The target was a bacterial protein containing an AtuA-like ferredoxin-fold domain, and the sequence used may cover just one domain. Its site combined helical surface with neighbouring loops rich in glycine and serine.

Target sequence: MSQGSTRKTLASIAHGRSGDKGNHANVAILGYSQDAFDWLIGFLSKEKVEDYFKPLGVTQVERYLAPNVRGLNFVLKDVLAGGSSASLRSDSQGKTLAAALLLMPLPPDCPARLFFKG

Starting binder, a 122-residue nanobody: QVQLVESGGGLVQAGGSLRLSCAASGFTDDSYVMAWFRRAPGKEREFVAAIVIRFQLTFYTDSVKGRFTISRDHAKNTVSLQMNSLRPEDTAVYYCAAGARYSIKPEKYDYWGQGTRVTVSA

This is the structural model for those sequences.
């Protein structure tokens, strides 16, 4: 019997896009609703994203807000500087980093209203 | 506590294949990286391939791309390196390594196996 198999992830309340420039990558997370975006500002700090991507060699994360599209944009510094980047940079490599971030589990206290349109 | 044990090395003719395995134990979560390095006679260790366990994202040095494949077997808690189209210049001792972050630099890895010898004859 699996515990946590029903736990929601960021994908339940947001979608994302990603890409890279040199040794850096950017990941944008866009809330499906204004409520999701507002909640994400408090939850999805640059420190939380930095810790999440630490195994990829990220050294620093900066976060920028784009309220007009309900978005949080993260610049992941040096994520590609740890070595050859060819495997990480497939034709869809930017979406691969966004997909990885969207797998982050939501905390148990995430408000239920965020999972509905409205 | 963390222990890495390699196997699968041997002698093979150029153009042949070998599969190296690294059995890993002692990790408590998925926030680590497994990598293969190799040391040819008279040279320093060089990066071959890595897999970031949490994301199962892989990295390869340019000289092995398309020939080598790193993979993880969840059921056996092993990481493997499938080496195809082997060349004499692939002759080296191959080491499994583990650490907290992906890097091509061996000094960034905290745990090392004993090494397994691969010899590719012309």
């Amino acid at each position: 019997m699996s515990q946590g198999s029903t736990r929601k992830t960021l994908a339940s309340i947001a979608h994302g896009r990603s890409g890279d420039k040199g040794n850096h990558a950017n990941v944008a997370i866009l809330g499906y609703s204004q409520d999701a975006f507002d909640w994400l500002i408090g939850f999805l700090s640059k420190e939380k994203v930095e810790d999440y991507f630490k195994p990829l060699g990220v050294t620093q994360v900066e976060r920028y807000l784009a309220p007009n599209v309900r978005g949080l944009n993260f610049v992941l510094k040096d994520v590609l500087a740890g070595g050859s980047s060819a495997s990480l940079r497939s034709d869809s490599q930017g979406k691969t980093l966004a997909a990885a971030l969207l797998l982050m589990p939501l905390p148990p206290d995430c408000p239920a209203r965020l999972f509905f349109k409205g | 506590q963390v222990q890495l044990v390699e196997s699968g090395g041997g002698l093979v003719q150029a153009g042949g294949s070998l599969r190296l395995s690294c059995a890993a134990s002692g990790f408590t979560d998925d926030s680590y990286v497994m990598a293969w390095f190799r040391r040819a006679p008279g040279k320093e260790r060089e990066f071959v391939a890595a897999i970031v366990i949490r994301f199962q994202l892989t990295f390869y040095t340019d000289s092995v791309k398309g020939r080598f494949t790193i993979s993880r077997d969840h059921a056996k808690n092993t990481v493997s390196l499938q080496m195809n189209s082997l060349r004499p210049e692939d002759t080296a001792v191959y080491y499994c390594a583990a650490g907290a972050r992906y890097s091509i630099k061996p000094e960034k890895y905290d745990y090392w196996g004993q090494g397994t010898r691969v010899t590719v004859s012309a």

All structures were predicted, and all outcomes were computed from them rather than measured. Numbering runs sequentially along each chain, with no antibody scheme.

At the start, the binder's CDR2 loop lay against target Tyr52, Phe53, Pro55, Leu56 and Ala100, a mostly nonpolar patch. In CDR3, binder Tyr102 formed a backbone-to-backbone hydrogen bond with target Pro55. Each candidate carried one or more swaps in the binder and was compared with the template, the best design up to that point.

Phe55Arg replaced a CDR2 ring that rested on target Tyr52, Phe53, Leu56 and Ala100. The result was a large predicted loss. The binder could no longer be placed reliably, probably because burying a charge among nonpolar side chains is costly.

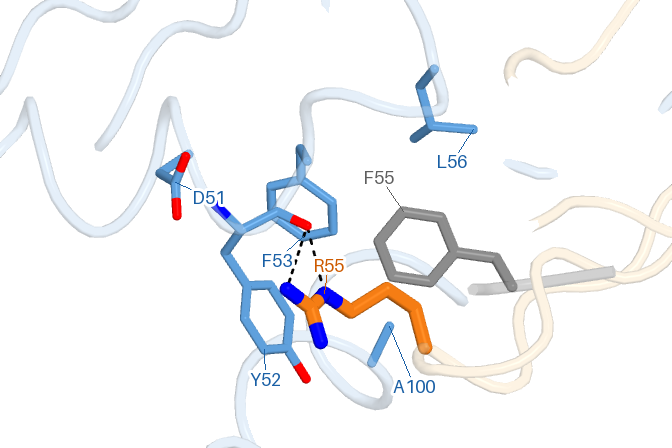
Phe55Arg near target Tyr52, Phe53, Leu56 and Ala100, with the old side chain gray, the new one orange and target residues blue. Each close-up shows one of several predicted models, with close polar atoms joined by dashes; the description keeps to bonds found in a majority of the models.

Arg54Trp changed a CDR2 arginine that lay against target Tyr52 and hydrogen-bonded to its backbone. This candidate underperformed in silico. Tryptophan only grazed that tyrosine, and a new backbone bond between binder Asp62 and target Ser85 apparently did not compensate.

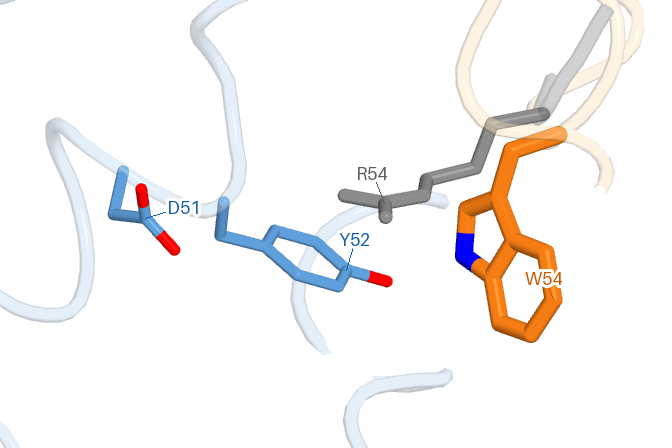
Arg54Trp beside target Asp51 and Tyr52.

Arg54Ile exchanged the same arginine, the partner of target Tyr52, for a compact branched residue. The modelled interface improved, and this became the template. Isoleucine had no lasting contact itself, but binder Phe55, Gln56 and Leu57 picked up target Pro55, Lys95 and Thr96, respectively. It may have let the loop settle in a way that bulky tryptophan did not.

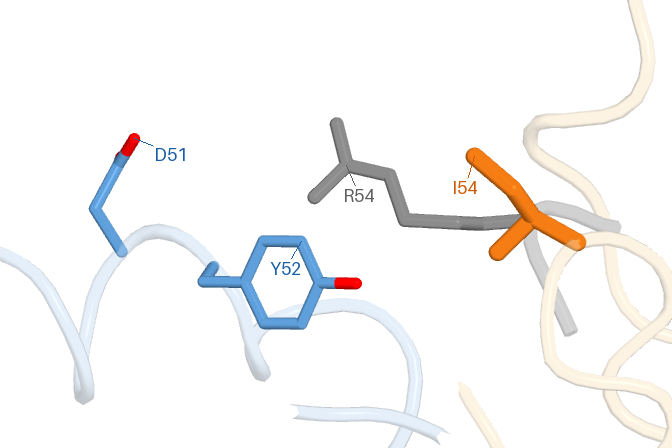
Arg54Ile beside target Asp51 and Tyr52.

Gln56Phe put a ring where the CDR2 glutamine leaned on target Lys95. It scored below the template. Phenylalanine found no stable partner, suggesting that a flexible polar side chain suited this spot better.

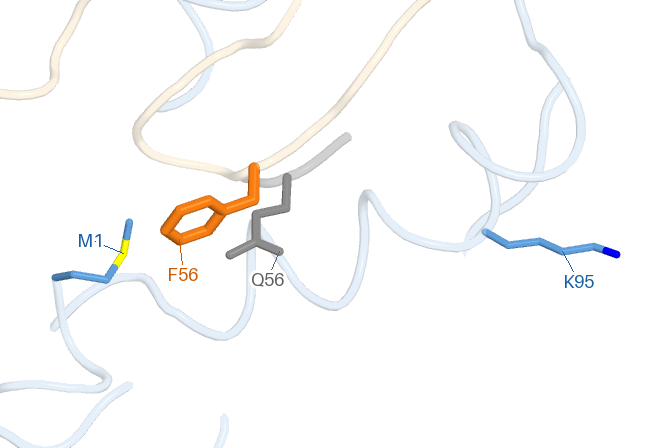
Gln56Phe with target Met1 and Lys95.

Ile104Arg altered a CDR3 residue lying on target loop residues Gly82 and Ser84. The swap was predicted to impair binding. Arginine made no persistent contact, and binder Gln56 left target Lys95. The loss of isoleucine's packing against the loop was a plausible cause.

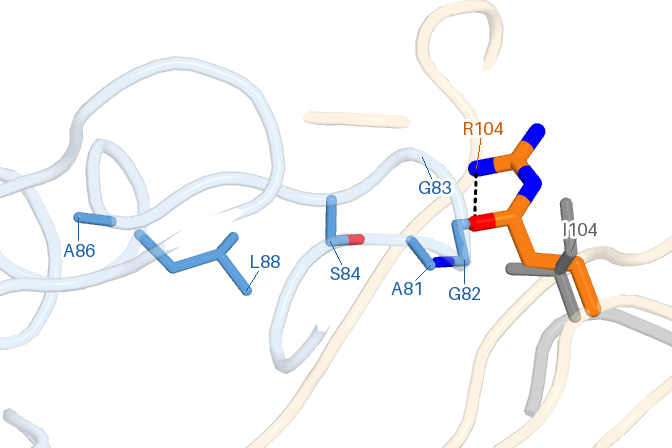
Ile104Arg by the target loop around Gly82, Gly83 and Ser84.

Phe55Tyr/Ala100Met/Arg101Ser spanned CDR2 and CDR3. Binder Phe55 sat on the nonpolar patch, binder Ala100 brushed target Pro55, and binder Arg101 touched target Gly57 near the like charge of target Lys54. The modelled interface deteriorated sharply, leaving no trustworthy arrangement of the two proteins. The effect could not be assigned to any one swap.

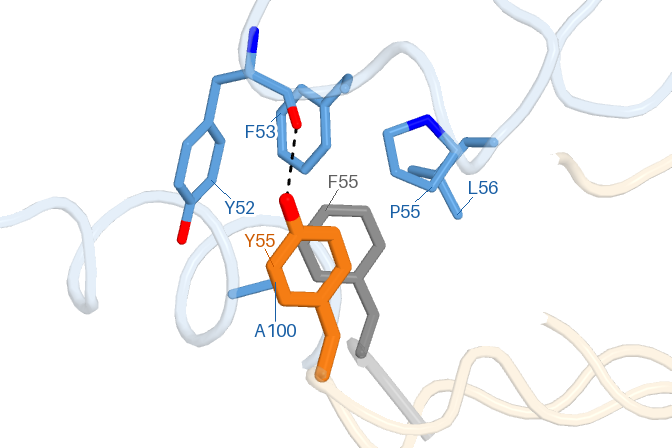
Phe55Tyr among target Tyr52, Phe53, Pro55, Leu56 and Ala100.

Phe55Leu put a smaller nonpolar side chain in place of the ring contacting target Tyr52, Phe53, Pro55, Leu56 and Ala100. It outperformed the template in silico and replaced it. Leucine kept target Tyr52, Phe53 and Leu56 while the binder shifted. Binder Gln56 moved from target Lys95 to Leu103, and binder Leu57 from target Thr96 to Ala100. In CDR3, Arg101 gained target Pro55 and Tyr102 lost target Leu56. The smaller residue seemed to allow a better overall fit while keeping the patch covered.

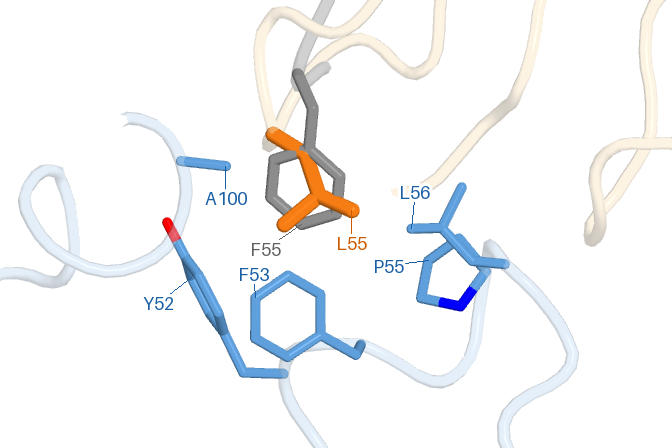
Phe55Leu among target Tyr52, Phe53, Pro55, Leu56 and Ala100.

Ile54Arg/Leu57Ile/Ile104Val came next. Binder Ile54 had only skimmed target Tyr52, binder Leu57 had touched target Leu56, Lys95 and Ala100, and binder Ile104 by then lacked a regular partner. The combination gave a predicted gain and was carried forward as the template.

Binder Arg54 lay on target Tyr52 and now bonded to the backbones of both that residue and target Asp51. Binder Ile57 kept target Ala100, while Val104 lightly met the target's glycine-rich loop. Binder Phe59 also reached target Leu80, and binder Ser103 bonded to the backbone of target Gly82. The added hydrogen bonds may have helped, but no swap was isolated. Since isoleucine had earlier scored above arginine at position 54, any benefit from arginine presumably depended on its surroundings.

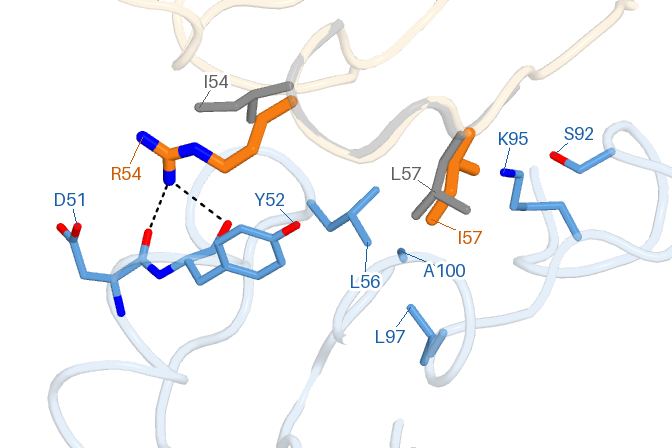
Leu57Ile and Ile54Arg with target Asp51, Tyr52, Leu56, Lys95 and Ala100.

Ile57Glu introduced an acid where isoleucine met target Ala100. The candidate scored far below the template. Glutamate hydrogen-bonded to target Ser90, but binder Phe59 and Ser103 lost their holds on target Leu80 and Gly82. One polar bond probably could not repay the cost of a charge beside nonpolar surface.

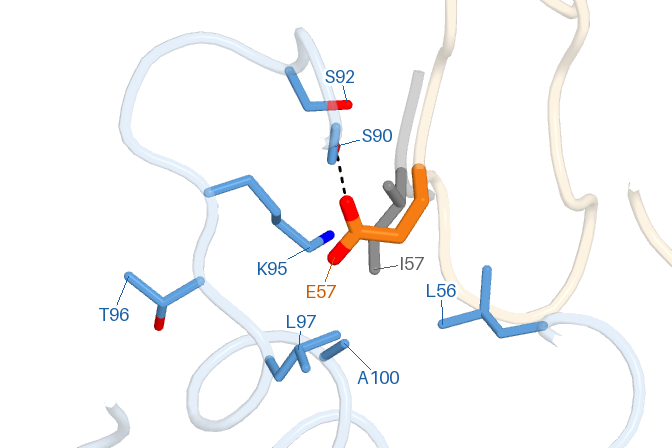
Ile57Glu near target Leu56, Ser90, Lys95 and Ala100.

Ser31Val enlarged a CDR1 residue at the fringe of target Pro55. A predicted loss followed. Valine held no contact, and although binder Tyr32 gained that proline, binder Arg54 lost both backbone bonds and binder Phe59 left target Leu80. The branched side chain may have nudged the neighbouring loops out of position.

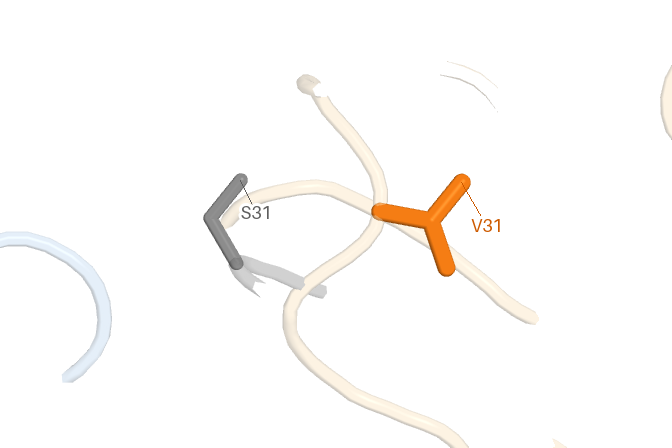
Ser31Val, with the old binder overlaid on the new pose and no target residue near enough to draw.

Ser31Ala removed the hydroxyl from the same serine at the edge of target Pro55. It scored about level with the template, which was retained. Alanine brushed the proline just as lightly, suggesting that small size mattered more here than the hydroxyl.

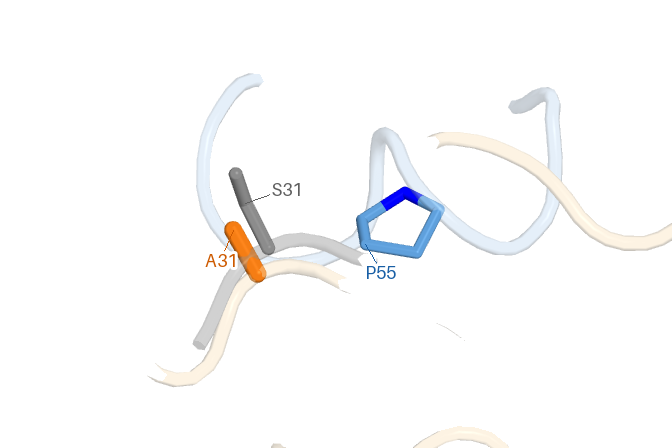
Ser31Ala beside target Pro55.

Thr58Phe changed a CDR2 residue in marginal contact with target Asp91 and Ser92. Predicted binding was essentially unchanged, and the swap was not kept. The ring only grazed target Gln93, so it likely had little surface to cover. Binder Phe59 lost target Leu80 here too, so that contact alone seemed dispensable.

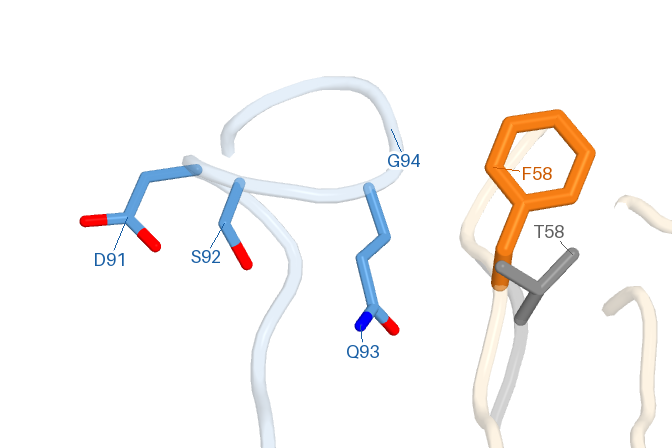
Thr58Phe near target Asp91, Ser92, Gln93 and Gly94.

Leu55Tyr placed a hydroxyl-bearing ring where leucine now touched target Tyr52, Phe53, Leu56 and Ala100. It underperformed heavily in silico. Tyrosine kept those partners, but binder Arg54, Gln56 and Ile57 lost target Asp51, Leu103 and Ala100, respectively. Its bulk probably displaced its neighbours, consistent with leucine's earlier advantage over phenylalanine.

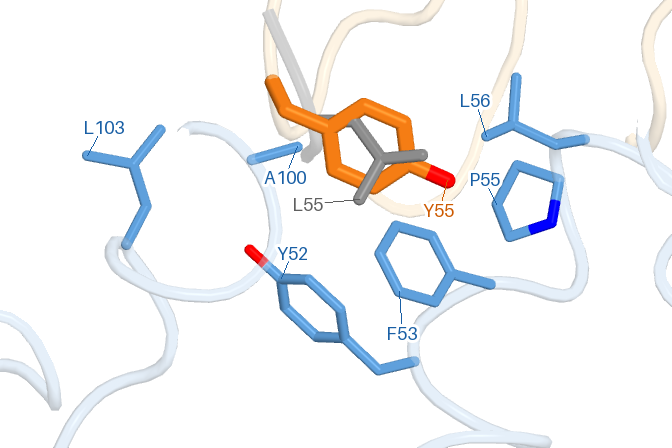
Leu55Tyr among target Tyr52, Phe53, Leu56, Ala100 and Leu103.

Asp29Ser/Arg101Lys/Val104Arg changed a CDR1 aspartate with no regular contact, an arginine resting on target Pro55 and a valine skimming target Gly82 to Ser84. There was no clear predicted gain or loss, and the template stood. Binder Lys101 kept the proline and Arg104 just reached target Ser87, while binder Phe59 and Ser103 lost target Leu80 and Gly82. The contacts did not explain why this was tolerated, though arginine at 104 had less packing to replace than before.

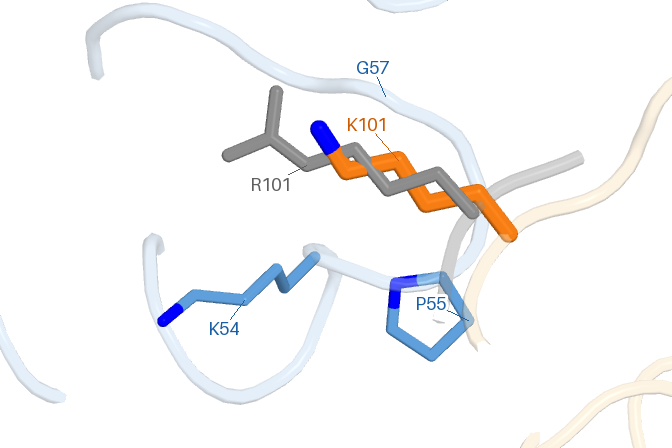
Arg101Lys with target Lys54, Pro55 and Gly57.

Ile57Asp substituted a short acid for the isoleucine against target Ala100. It was predicted to impair binding severely. No dependable placement emerged, and as with glutamate, charge at a nonpolar contact was the likely reason.

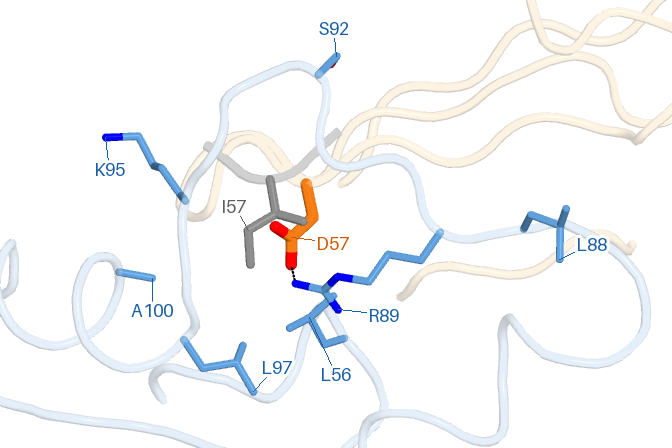
Ile57Asp near target Leu56, Ser92, Lys95 and Ala100.

Ile57Thr kept the branching of the isoleucine on target Ala100 but made it smaller and more polar. The modelled interface deteriorated, though less than with either acid. The binder shifted, threonine made only glancing contact with target Leu56, Ser92 and Ala100, and binder Phe59 and Ser103 again lost target Leu80 and Gly82. Branching apparently could not stand in for nonpolar bulk.

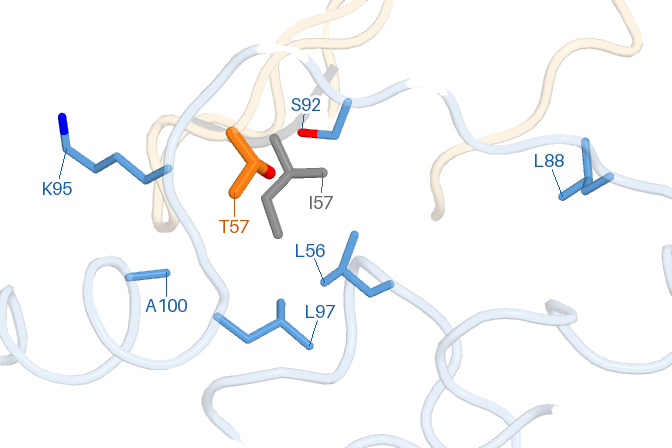
Ile57Thr near target Leu56, Ser92, Lys95 and Ala100.

The best design overall was the template produced by Ile54Arg/Leu57Ile/Ile104Val. With arginine back at 54, it differed from the start by Phe55Leu/Leu57Ile/Ile104Val. It scored far above the start, and its interface was predicted with moderate confidence.

Final sequence: QVQLVESGGGLVQAGGSLRLSCAASGFTDDSYVMAWFRRAPGKEREFVAAIVIRLQITFYTDSVKGRFTISRDHAKNTVSLQMNSLRPEDTAVYYCAAGARYSVKPEKYDYWGQGTRVTVSA

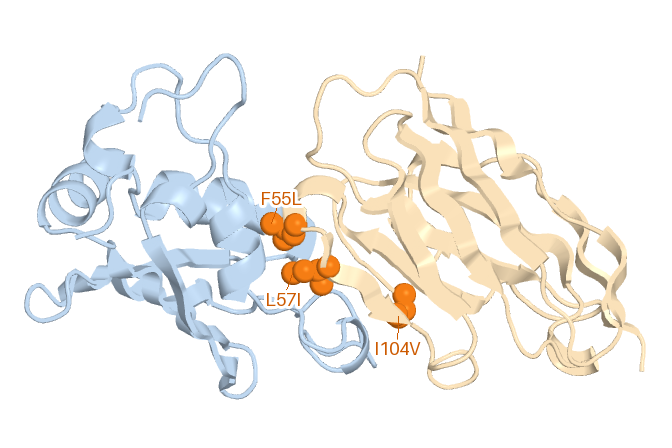
The final complex, with the target pale blue, the binder pale orange and side chains that differ from the start as orange spheres.

For this target, the predictions favored a CDR2 that covered the helical patch with medium-sized nonpolar side chains: leucine at binder position 55 on target Tyr52, Phe53, Leu56 and Ala100, and isoleucine at 57 on target Ala100. Around them, binder Gln56 met target Leu103, binder Phe59 covered target Leu56 and Leu80, and binder Val52 and Arg101 rested on target Pro55. Binder Arg54, Tyr102 and Ser103 supplied hydrogen bonds to the target backbone, although arginine was not preferred in every setting. Binder framework Lys65, never varied, formed a salt bridge with target Asp91.

The predictions disfavored arginine or tyrosine at binder position 55, acids or threonine at 57, and the large rings tried at 54 and 56. They also favored keeping position 31 as small as serine or alanine, and avoiding arginine at 104 when it would replace a side chain seated on the target's loop.